The target is a pyridoxamine 5'-phosphate oxidase putative domain-containing protein from Lactobacillus.

Target sequence: MTSYLNDQTSNQEFLDFVVDEIHNVVVSGVTKNGLPAAQVCDMLMNKDGKLYMTTSVKNPFFASLMSQEKVLVNGYKGDGTMDSCGFSIQGKIKNLEHEYLEEVFEKNPYLYEIYEDNLEEAKQDLRILEITPIRAGFLDHRFKPAYMRSFNF

Starting minibinder: MMSKAEEFSAVLKALLEKGKKFSKLTKGGLDYDEDDPEQREAWEELLEAAKEAAEMYEELFDQ

The two are predicted to dock like this:
């Protein structure tokens, strides 16, 4: 069952919730020409208050992300009714090349299965992207009225 | 009648679903072929949903 957040939830607890309980999110932003860019990603790690994801340099999304200053991370869990919650995180994104790649795979062993026989080639193409949160909003429809909480980082 | 909070949750759900569709069609974007009409439509739908989510985020949480 999805955890309940409240007014006592710390920034770190919220980020752990995003990584461990939601995990599958949409990362989006706006290019300098004003066009949106978005893709489904896994939030793979919370390390020292920052979130980590991967993408391939061959993915067009990578080029879009590198042209942006700010990104939005959106997640949702539930059926869209009274048993659901969601969040939005505004953050900044930075390419760390291959830093933390082994730790990310160790914490997310399913990544080994995704790449299988192509693991070493995949690791060469993957980049670790670090998202530094700025602000977030959390919404929980399991309460009436919905519980809403802001986080500042 | 939907509140703004309920509208935002519906937008987030739709965004995630369109993202999952795109990811399934393209193996997370790795196999994206812009000349494939189905993949291009899925990408465009995902981008439109992301724009709506960003607009609603600002309406609900930015202030």
């Amino acid at each position: 069952m999805t955890s309940y957040l409240n007014d006592q939830t710390s920034n770190q607890e919220f980020l752990d919730f995003v990584v461990d309980e939601i995990h599958n999110v949409v990362v989006s932003g706006v290019t300098k020409n004003g066009l949106p860019a978005a893709q489904v990603c896994d939030m793979l790690m919370n390390k020292d208050g920052k979130l980590y994801m991967t993408t391939s340099v061959k993915n067009p999304f990578f080029a879009s992300l590198m042209s942006q200053e700010k990104v939005l991370v959106n997640g949702y869990k539930g059926d869209g009714t009274m048993d659901s919650c969601g969040f939005s995180i505004q953050g900044k994104i930075k390419n760390l090349e291959h830093e933390y790649l082994e730790e990310v795979f160790e914490k997310n062993p399913y990544l080994y299965e995704i790449y299988e026989d192509n693991l070493e080639e995949a690791k060469q193409d993957l980049r670790i992207l670090e998202i530094t949160p700025i602000r977030a909003g959390f919404l929980d429809h399991r309460f009436k009225p919905a519980y809403m909480r802001s986080f500042n980082f | 009648m939907m509140s703004k909070a309920e509208e935002f949750s519906a937008v987030l759900k739709a965004l995630l679903e369109k993202g999952k569709k795109f990811s399934k069609l393209t193996k997370g974007g790795l196999d994206y072929d812009e000349d494939d009409p189905e993949q291009r439509e899925a990408w465009e739908e995902l981008l439109e949903a992301a724009k709506e989510a960003a607009e609603m985020y600002e309406e609900l949480f930015d202030q």

All structures and effects on binding described here are computational predictions of the interface, not measurements.

How would you characterise the effect of L30M on binding to the target?

Result: Very favourable, with a large predicted improvement. With leucine at this loop position, the starting binder cannot be placed reliably on the target. With methionine it can, and M30 lies against target K58 and N59. A flexible, unbranched side chain probably follows this surface more easily than a forked one. The L30M mutant becomes the parent, the design on which further mutations are made and judged.

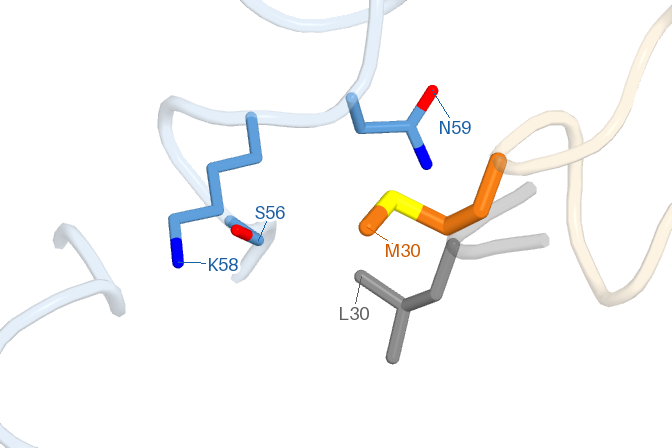
Close-up of L30M with target S56, K58 and N59, showing the old side chain in gray, the new one in orange and target residues in blue. Only one of the repeated predictions is pictured each time, with dashes for its possible hydrogen bonds; the discussion ignores those that don't recur across predictions.

Is the A50Y mutant worse at binding than the parent?

Result: Yes, it is predicted to be much worse. A50, in the binder's second helix, only grazes target S28 and A38, and tyrosine leaves the model without a dependable binding arrangement. The alanine probably fills a gap too shallow for a ring, so it stays.

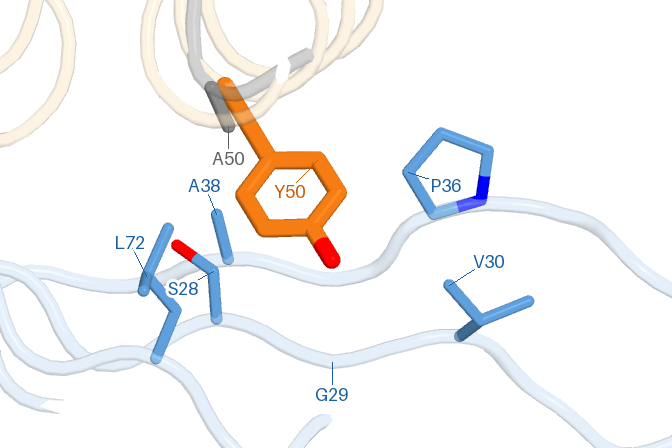
A50Y beside target S28, V30, P36, A38 and L72.

Can I order G28L without worrying about losing binding?

Result: No, binding is expected to drop sharply. The backbone of binder loop residue G28 hydrogen-bonds to target N59. Leucine keeps that bond and adds a backbone bond to target Q39, while binder W43 loses target P36 and binder L47 gains target A37. These contacts do not clearly explain the drop. The loop may need a backbone shape that comes easily only to glycine, which is retained.

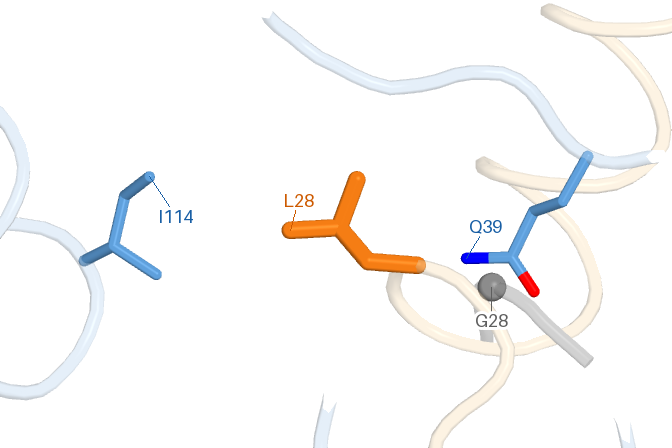
G28L with target Q39 and I114.

What's the binding verdict on L15I?

Result: Unfavourable, with far weaker predicted binding. Both side chains rest on target V26 and N74 from the binder's first helix. However, neighbouring L16 loses target V25 and V26, and binder K13 loses target G80. A new hydrogen bond from binder Y57 to the backbone of target A136 does not make up the difference. Isoleucine branches closer to the backbone and may disturb how the helix sits, so the parent keeps leucine.

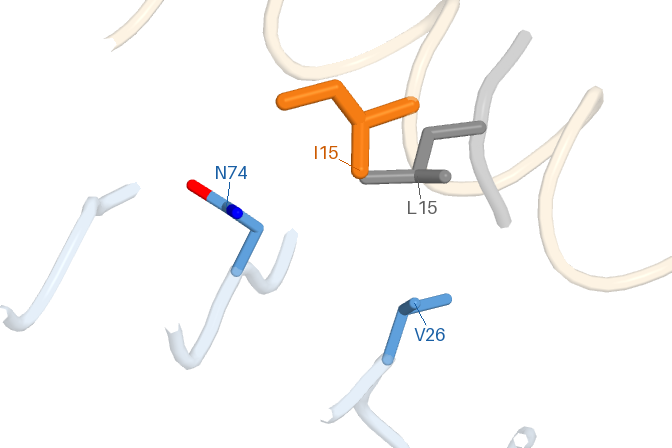
L15I against target V26 and N74.

Following A5K, how does the binder compare with the parent in its binding to the target?

Result: It is predicted to bind worse. A5, early in the first helix, makes a backbone hydrogen bond to target H141. Lysine preserves it, leans on target L139 and M148, and hydrogen-bonds to the backbone of target A146. The added contacts bring no benefit, perhaps because confining a long, charged side chain here costs more than they return. Alanine stays.

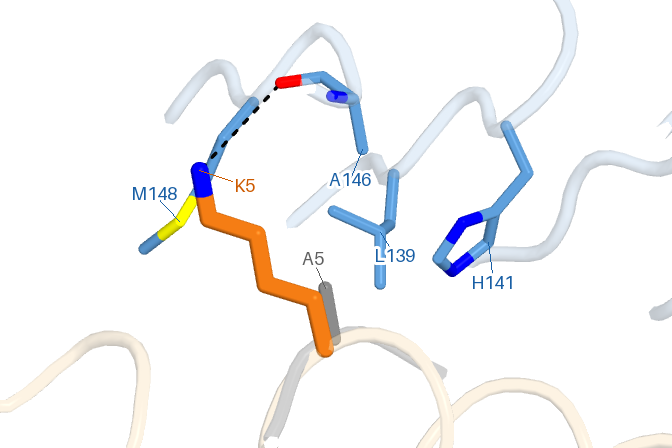
A5K among target L139, H141, A146 and M148.

I'm tempted to drop K20D from the panel. Would that mean missing a better binder?

Result: No, drop it; predicted binding declines steeply. K20, in the first helix, brushes target N24 and V40, whereas aspartate brushes only V40. So small a change explains little, especially as binder S23, Y32 and L47 gain contacts. Aspartate is a poor helix former, and its negative charge may be unwelcome on this acidic target.

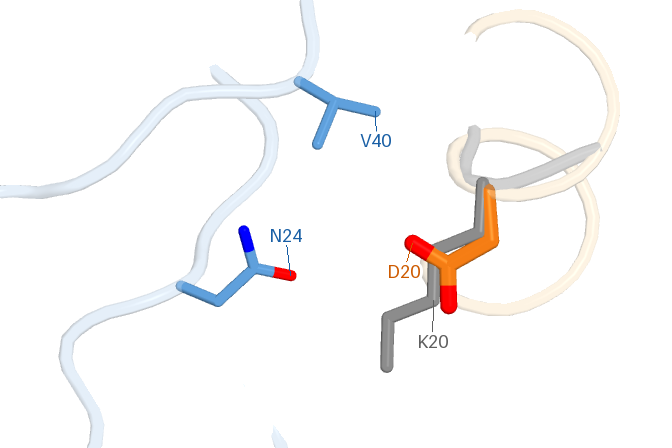
K20D near target N24 and V40.

How would you characterise the effect of M30Q on binding?

Result: Unfavourable, as predicted binding suffers. Glutamine in the binder's loop still meets target N59 but gives up methionine's contact with target K58. The side chains are similar in length, so a polar amide probably suits the hydrocarbon stem of K58 less well than methionine's nonpolar tip. M30 remains.

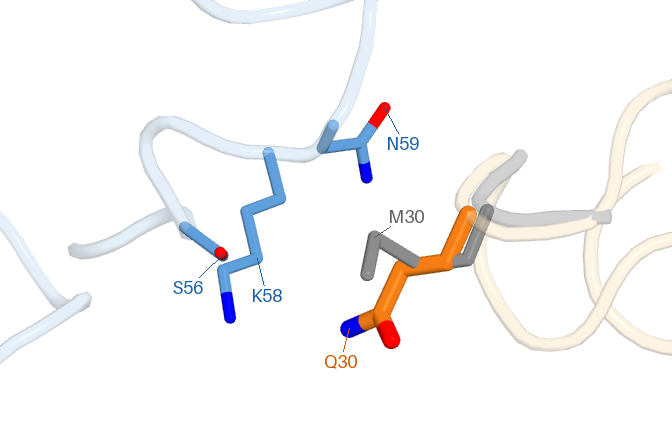
M30Q with target S56, K58 and N59.

Is the F61Q mutant worse at binding than the parent?

Result: Yes, far worse in the prediction. Binder F61, at the end of the second helix, covers target G137 and M148. With glutamine, no trustworthy complex emerges. Glycine leaves a flat opening on a strand that a ring can lie across, and a flexible polar side chain is probably a poor substitute. Phenylalanine is kept.

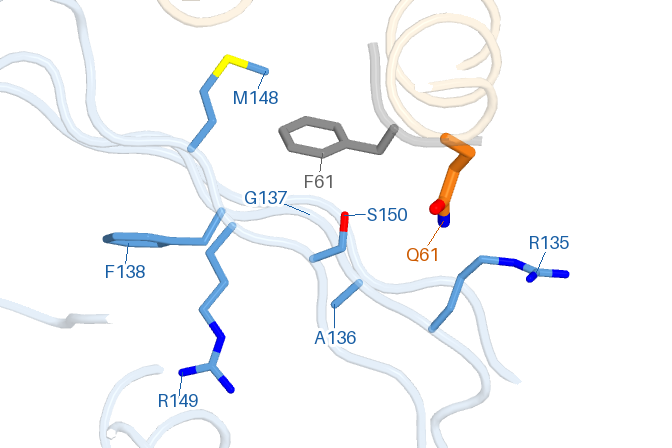
F61Q, with the mutant laid onto the parent's pose, near target R135, G137, M148 and S150.

Can I order K13E without worrying about losing binding?

Result: No, a large loss is predicted. K13, in the first helix, lies along target Y76 and G80. Glutamate stays against Y76 and hydrogen-bonds to it, but leaves G80. Some contacts form elsewhere, yet binder L16 loses target V26 and G75, and binder D62 loses its salt bridge to target R135. Repulsion from nearby target D79 could be shifting the binder, and lysine stays.

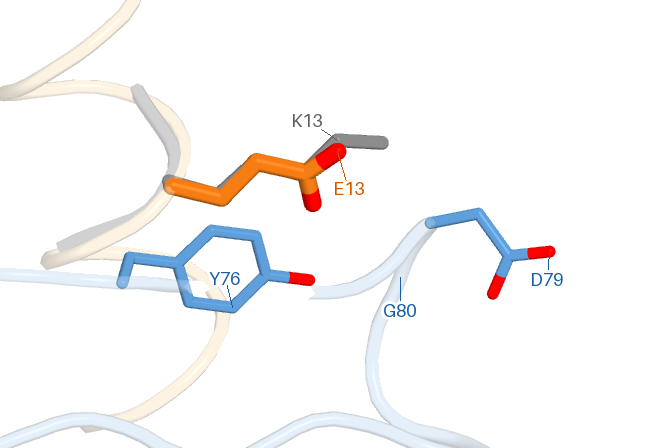
K13E beside target Y76, D79 and G80.

What's the binding verdict on L15F?

Result: Unfavourable, with much weaker binding expected. Leucine fits against target V26 and N74, but with phenylalanine the binder's placement becomes uncertain. Since isoleucine also fares badly, this first-helix position seems to depend on leucine's particular shape, and being hydrophobic is not enough. L15 is retained.

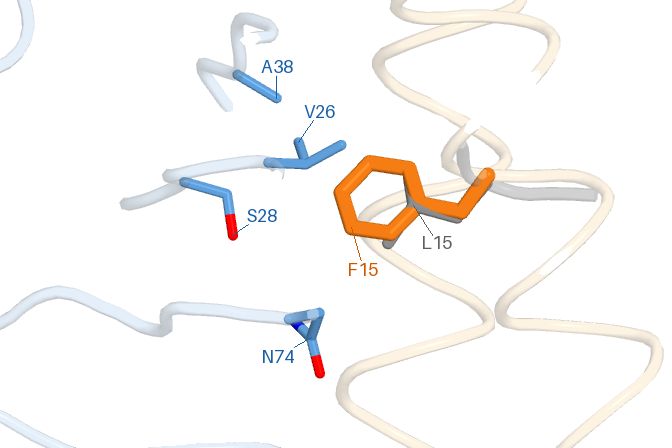
L15F among target V26, S28, A38 and N74.

Following L16V, how does the binder compare with the parent?

Result: It is predicted to bind comparably. From the first helix, L16 spans target V25, V26, G75 and Y76, while the shorter valine reaches only G75 and Y76. Binder W43 also loses target P36, but binder S23, M30 and Y32 pick up target V40, S56 and F61, respectively. These gains may offset the losses. With no clear advantage, the mutation is not carried forward.

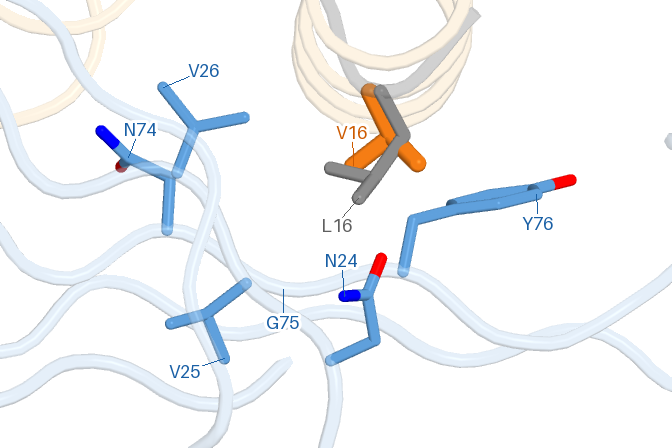
L16V with target V25, V26, G75 and Y76.

I'm tempted to drop S9E from the panel. Would that mean missing a better binder?

Result: No, drop it; computed binding falls heavily. S9, in the first helix, nestles against target H141 and hydrogen-bonds to it. Glutamate yields no convincing bound structure. It can accept hydrogen bonds too, but is probably too long, and too costly to bury, in the space that holds serine's hydroxyl.

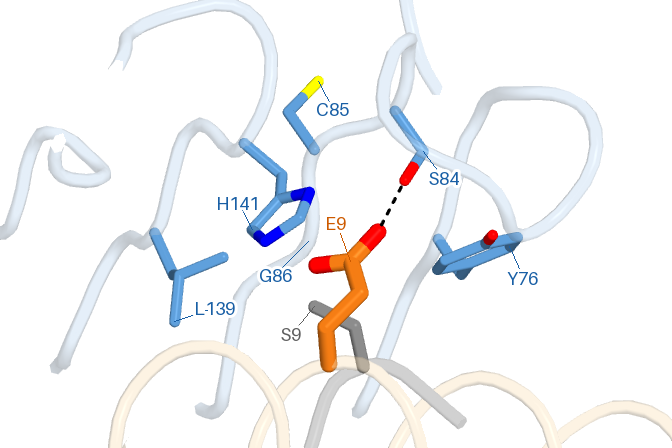
S9E near target Y76, G86, L139 and H141.

How would you characterise the effect of M30D on binding?

Result: Unfavourable, with weaker binding predicted. Aspartate replaces methionine's packing against target K58 and N59 with a hydrogen bond to N59, and forms no salt bridge with K58. Alongside the leucine and glutamine results, this suggests that the loop position needs reach, flexibility and nonpolar character together. Methionine stays.

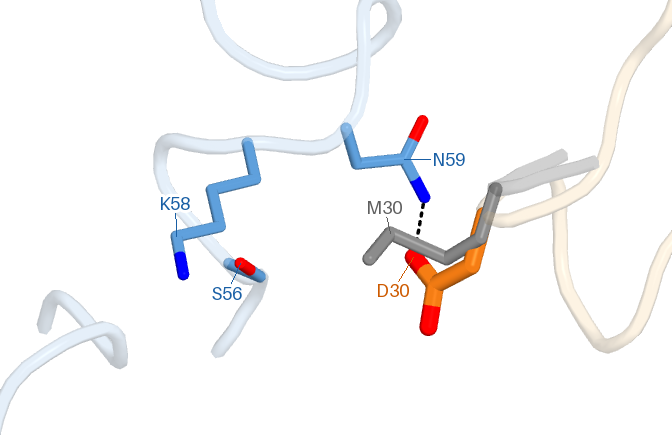
M30D with target S56, K58 and N59.

Is the A5L mutant worse at binding than the parent?

Result: Yes, it is modelled as much worse. Alanine lets the first helix's backbone hydrogen-bond to target H141, whereas leucine leaves the binding mode unresolved, despite hydrophobic target L139 and M148 nearby. Space may be tight here, with flexible lysine able to bend aside more readily than branched leucine. Alanine outperforms both and is kept.

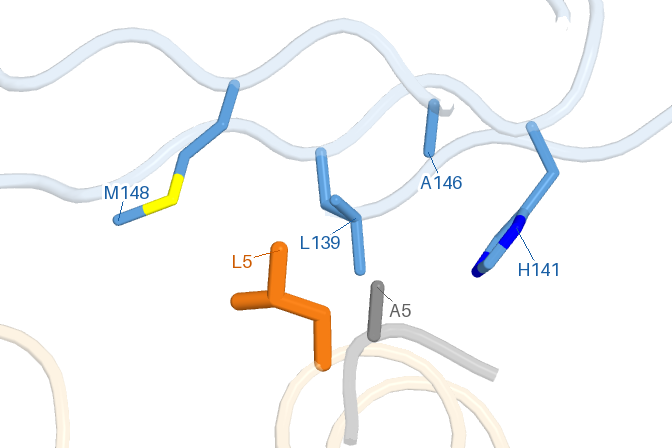
A5L among target L139, H141, A146 and M148.

Can I order L12E without worrying about losing binding?

Result: No, binding is expected to fall sharply. L12, in the middle of the first helix, sits among target N74, Y76, G86 and F87. The glutamate mutant finds no reliable fit. This looks like a sheltered anchor site, where a carboxylate would lose its surrounding water without gaining a countercharge. Leucine stays.

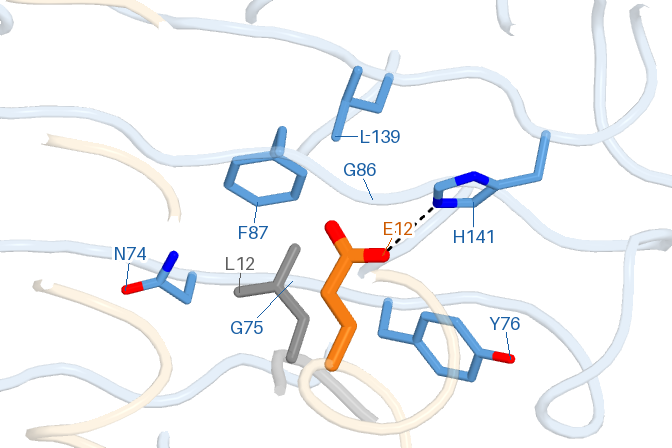
L12E among target N74, Y76, G86 and F87.

What's the binding verdict on A53K?

Result: Unfavourable, with far weaker modelled binding. A53, in the second helix, makes only glancing contact with target N74, yet lysine leaves the complex poorly defined. As at binder position 50, light contact probably reflects a small residue in a narrow gap, with little room to grow. The parent keeps alanine.

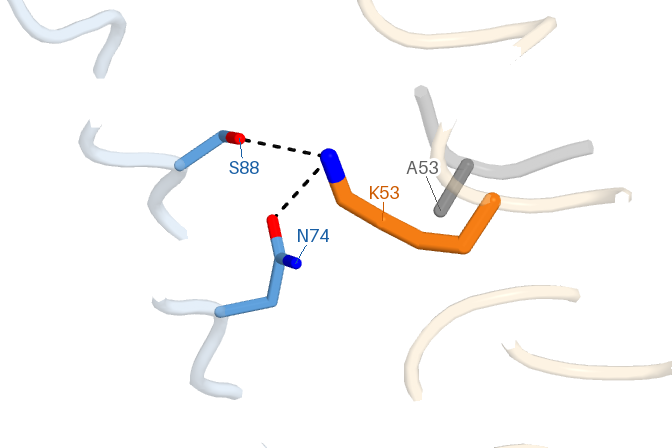
A53K near target N74 and S88.

Following L46F, how does the binder compare with the parent?

Result: It is predicted to bind far worse. L46 rests on target A38 from the second helix, and with phenylalanine the model cannot settle on a credible placement. The mutation preserves hydrophobicity, so the likelier problem is a larger, rigid ring crowding the target's strand. L46 remains.

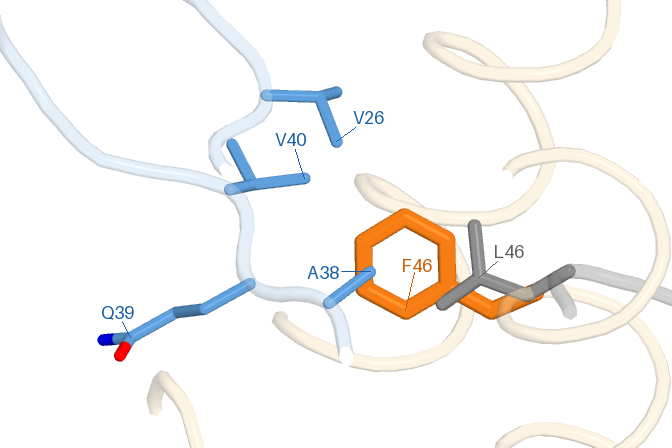
L46F beside target V26, A38, Q39 and V40.

I'm tempted to drop G19L from the panel. Would that mean missing a better binder?

Result: No, drop it; predicted binding declines greatly. G19, in the first helix, just skims target V40, and the leucine mutant cannot be positioned with confidence. Leucine usually suits a helix better than glycine does, but here the absence of a side chain probably lets the helix approach the target closely.

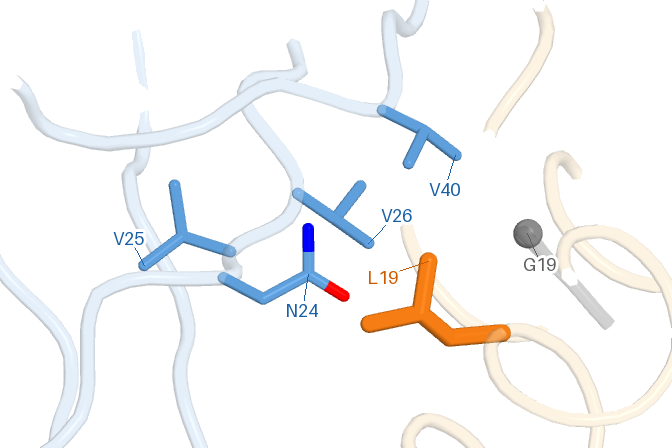
G19L near target N24, V25, V26 and V40.

How would you characterise the effect of F8Y on binding?

Result: Favourable, as predicted binding improves. F8, in the first helix, lies against target L139. Tyrosine keeps that contact and adds hydrogen bonds to both the side chain and the backbone of target S88. The gain probably comes from a hydroxyl that finds polar partners while the ring goes on doing the same job. The mutation is carried forward.

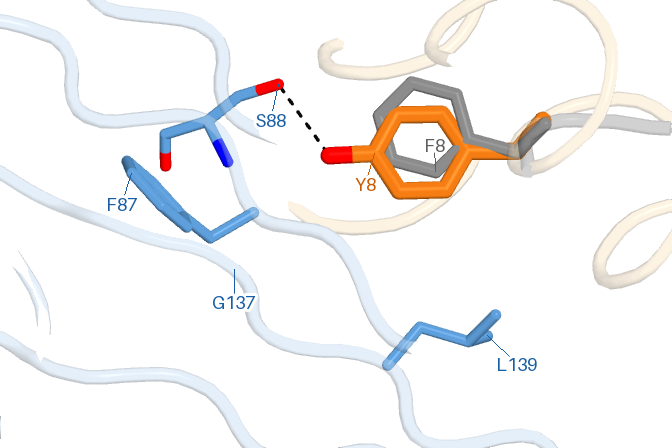
F8Y with target F87, S88, G137 and L139.

The best design overall combines L30M and F8Y. It has a confidently modelled interface and is predicted to bind far better than the starting design.

Final sequence: MMSKAEEYSAVLKALLEKGKKFSKLTKGGMDYDEDDPEQREAWEELLEAAKEAAEMYEELFDQ

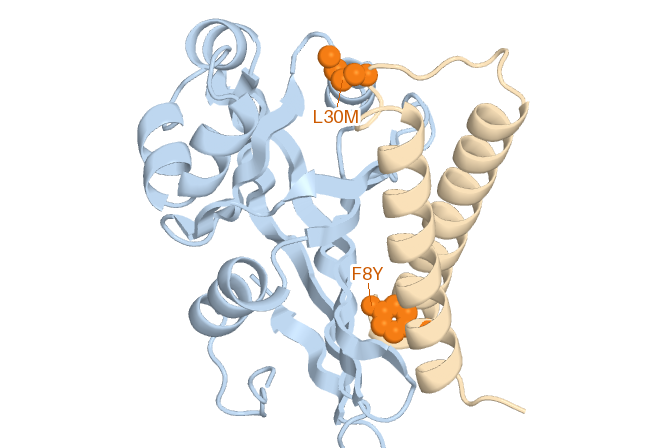
The final complex, with the target in pale blue, the binder in pale orange and the side chains that differ from the start as orange spheres.

What does this target want from a binder?

The predictions favour closely fitted hydrophobic side chains against its strands. In the binder's first helix, that means L12 at target N74, Y76, G86 and F87, and L15 at target V26 and N74. Binder position 16 accepts either leucine or valine. In the second helix, they favour L46 against target A38 and the ring of F61 over target G137 and M148. Binder Y57 also lies against target L72, S88, Q90 and A136, and binder D62 pairs with target R135, though neither is tested by mutation.

Around these anchors, the predictions favour binder Y8 bonding to target S88, a small S9 bonding to target H141, and lysine over the acidic replacements tried at binder positions 13 and 20. In the loop, they favour binder G28 beside target N59 and the flexible, nonpolar M30 along target K58 and N59.

They disfavour added bulk at binder A5, G19, A50 and A53, aromatic rings in place of L15 or L46, and polar replacements for L12, M30 or F61. An extra hydrogen bond is no guarantee of better predicted binding: the one mutation that gains this way, F8Y, keeps the existing side chain's shape and packing.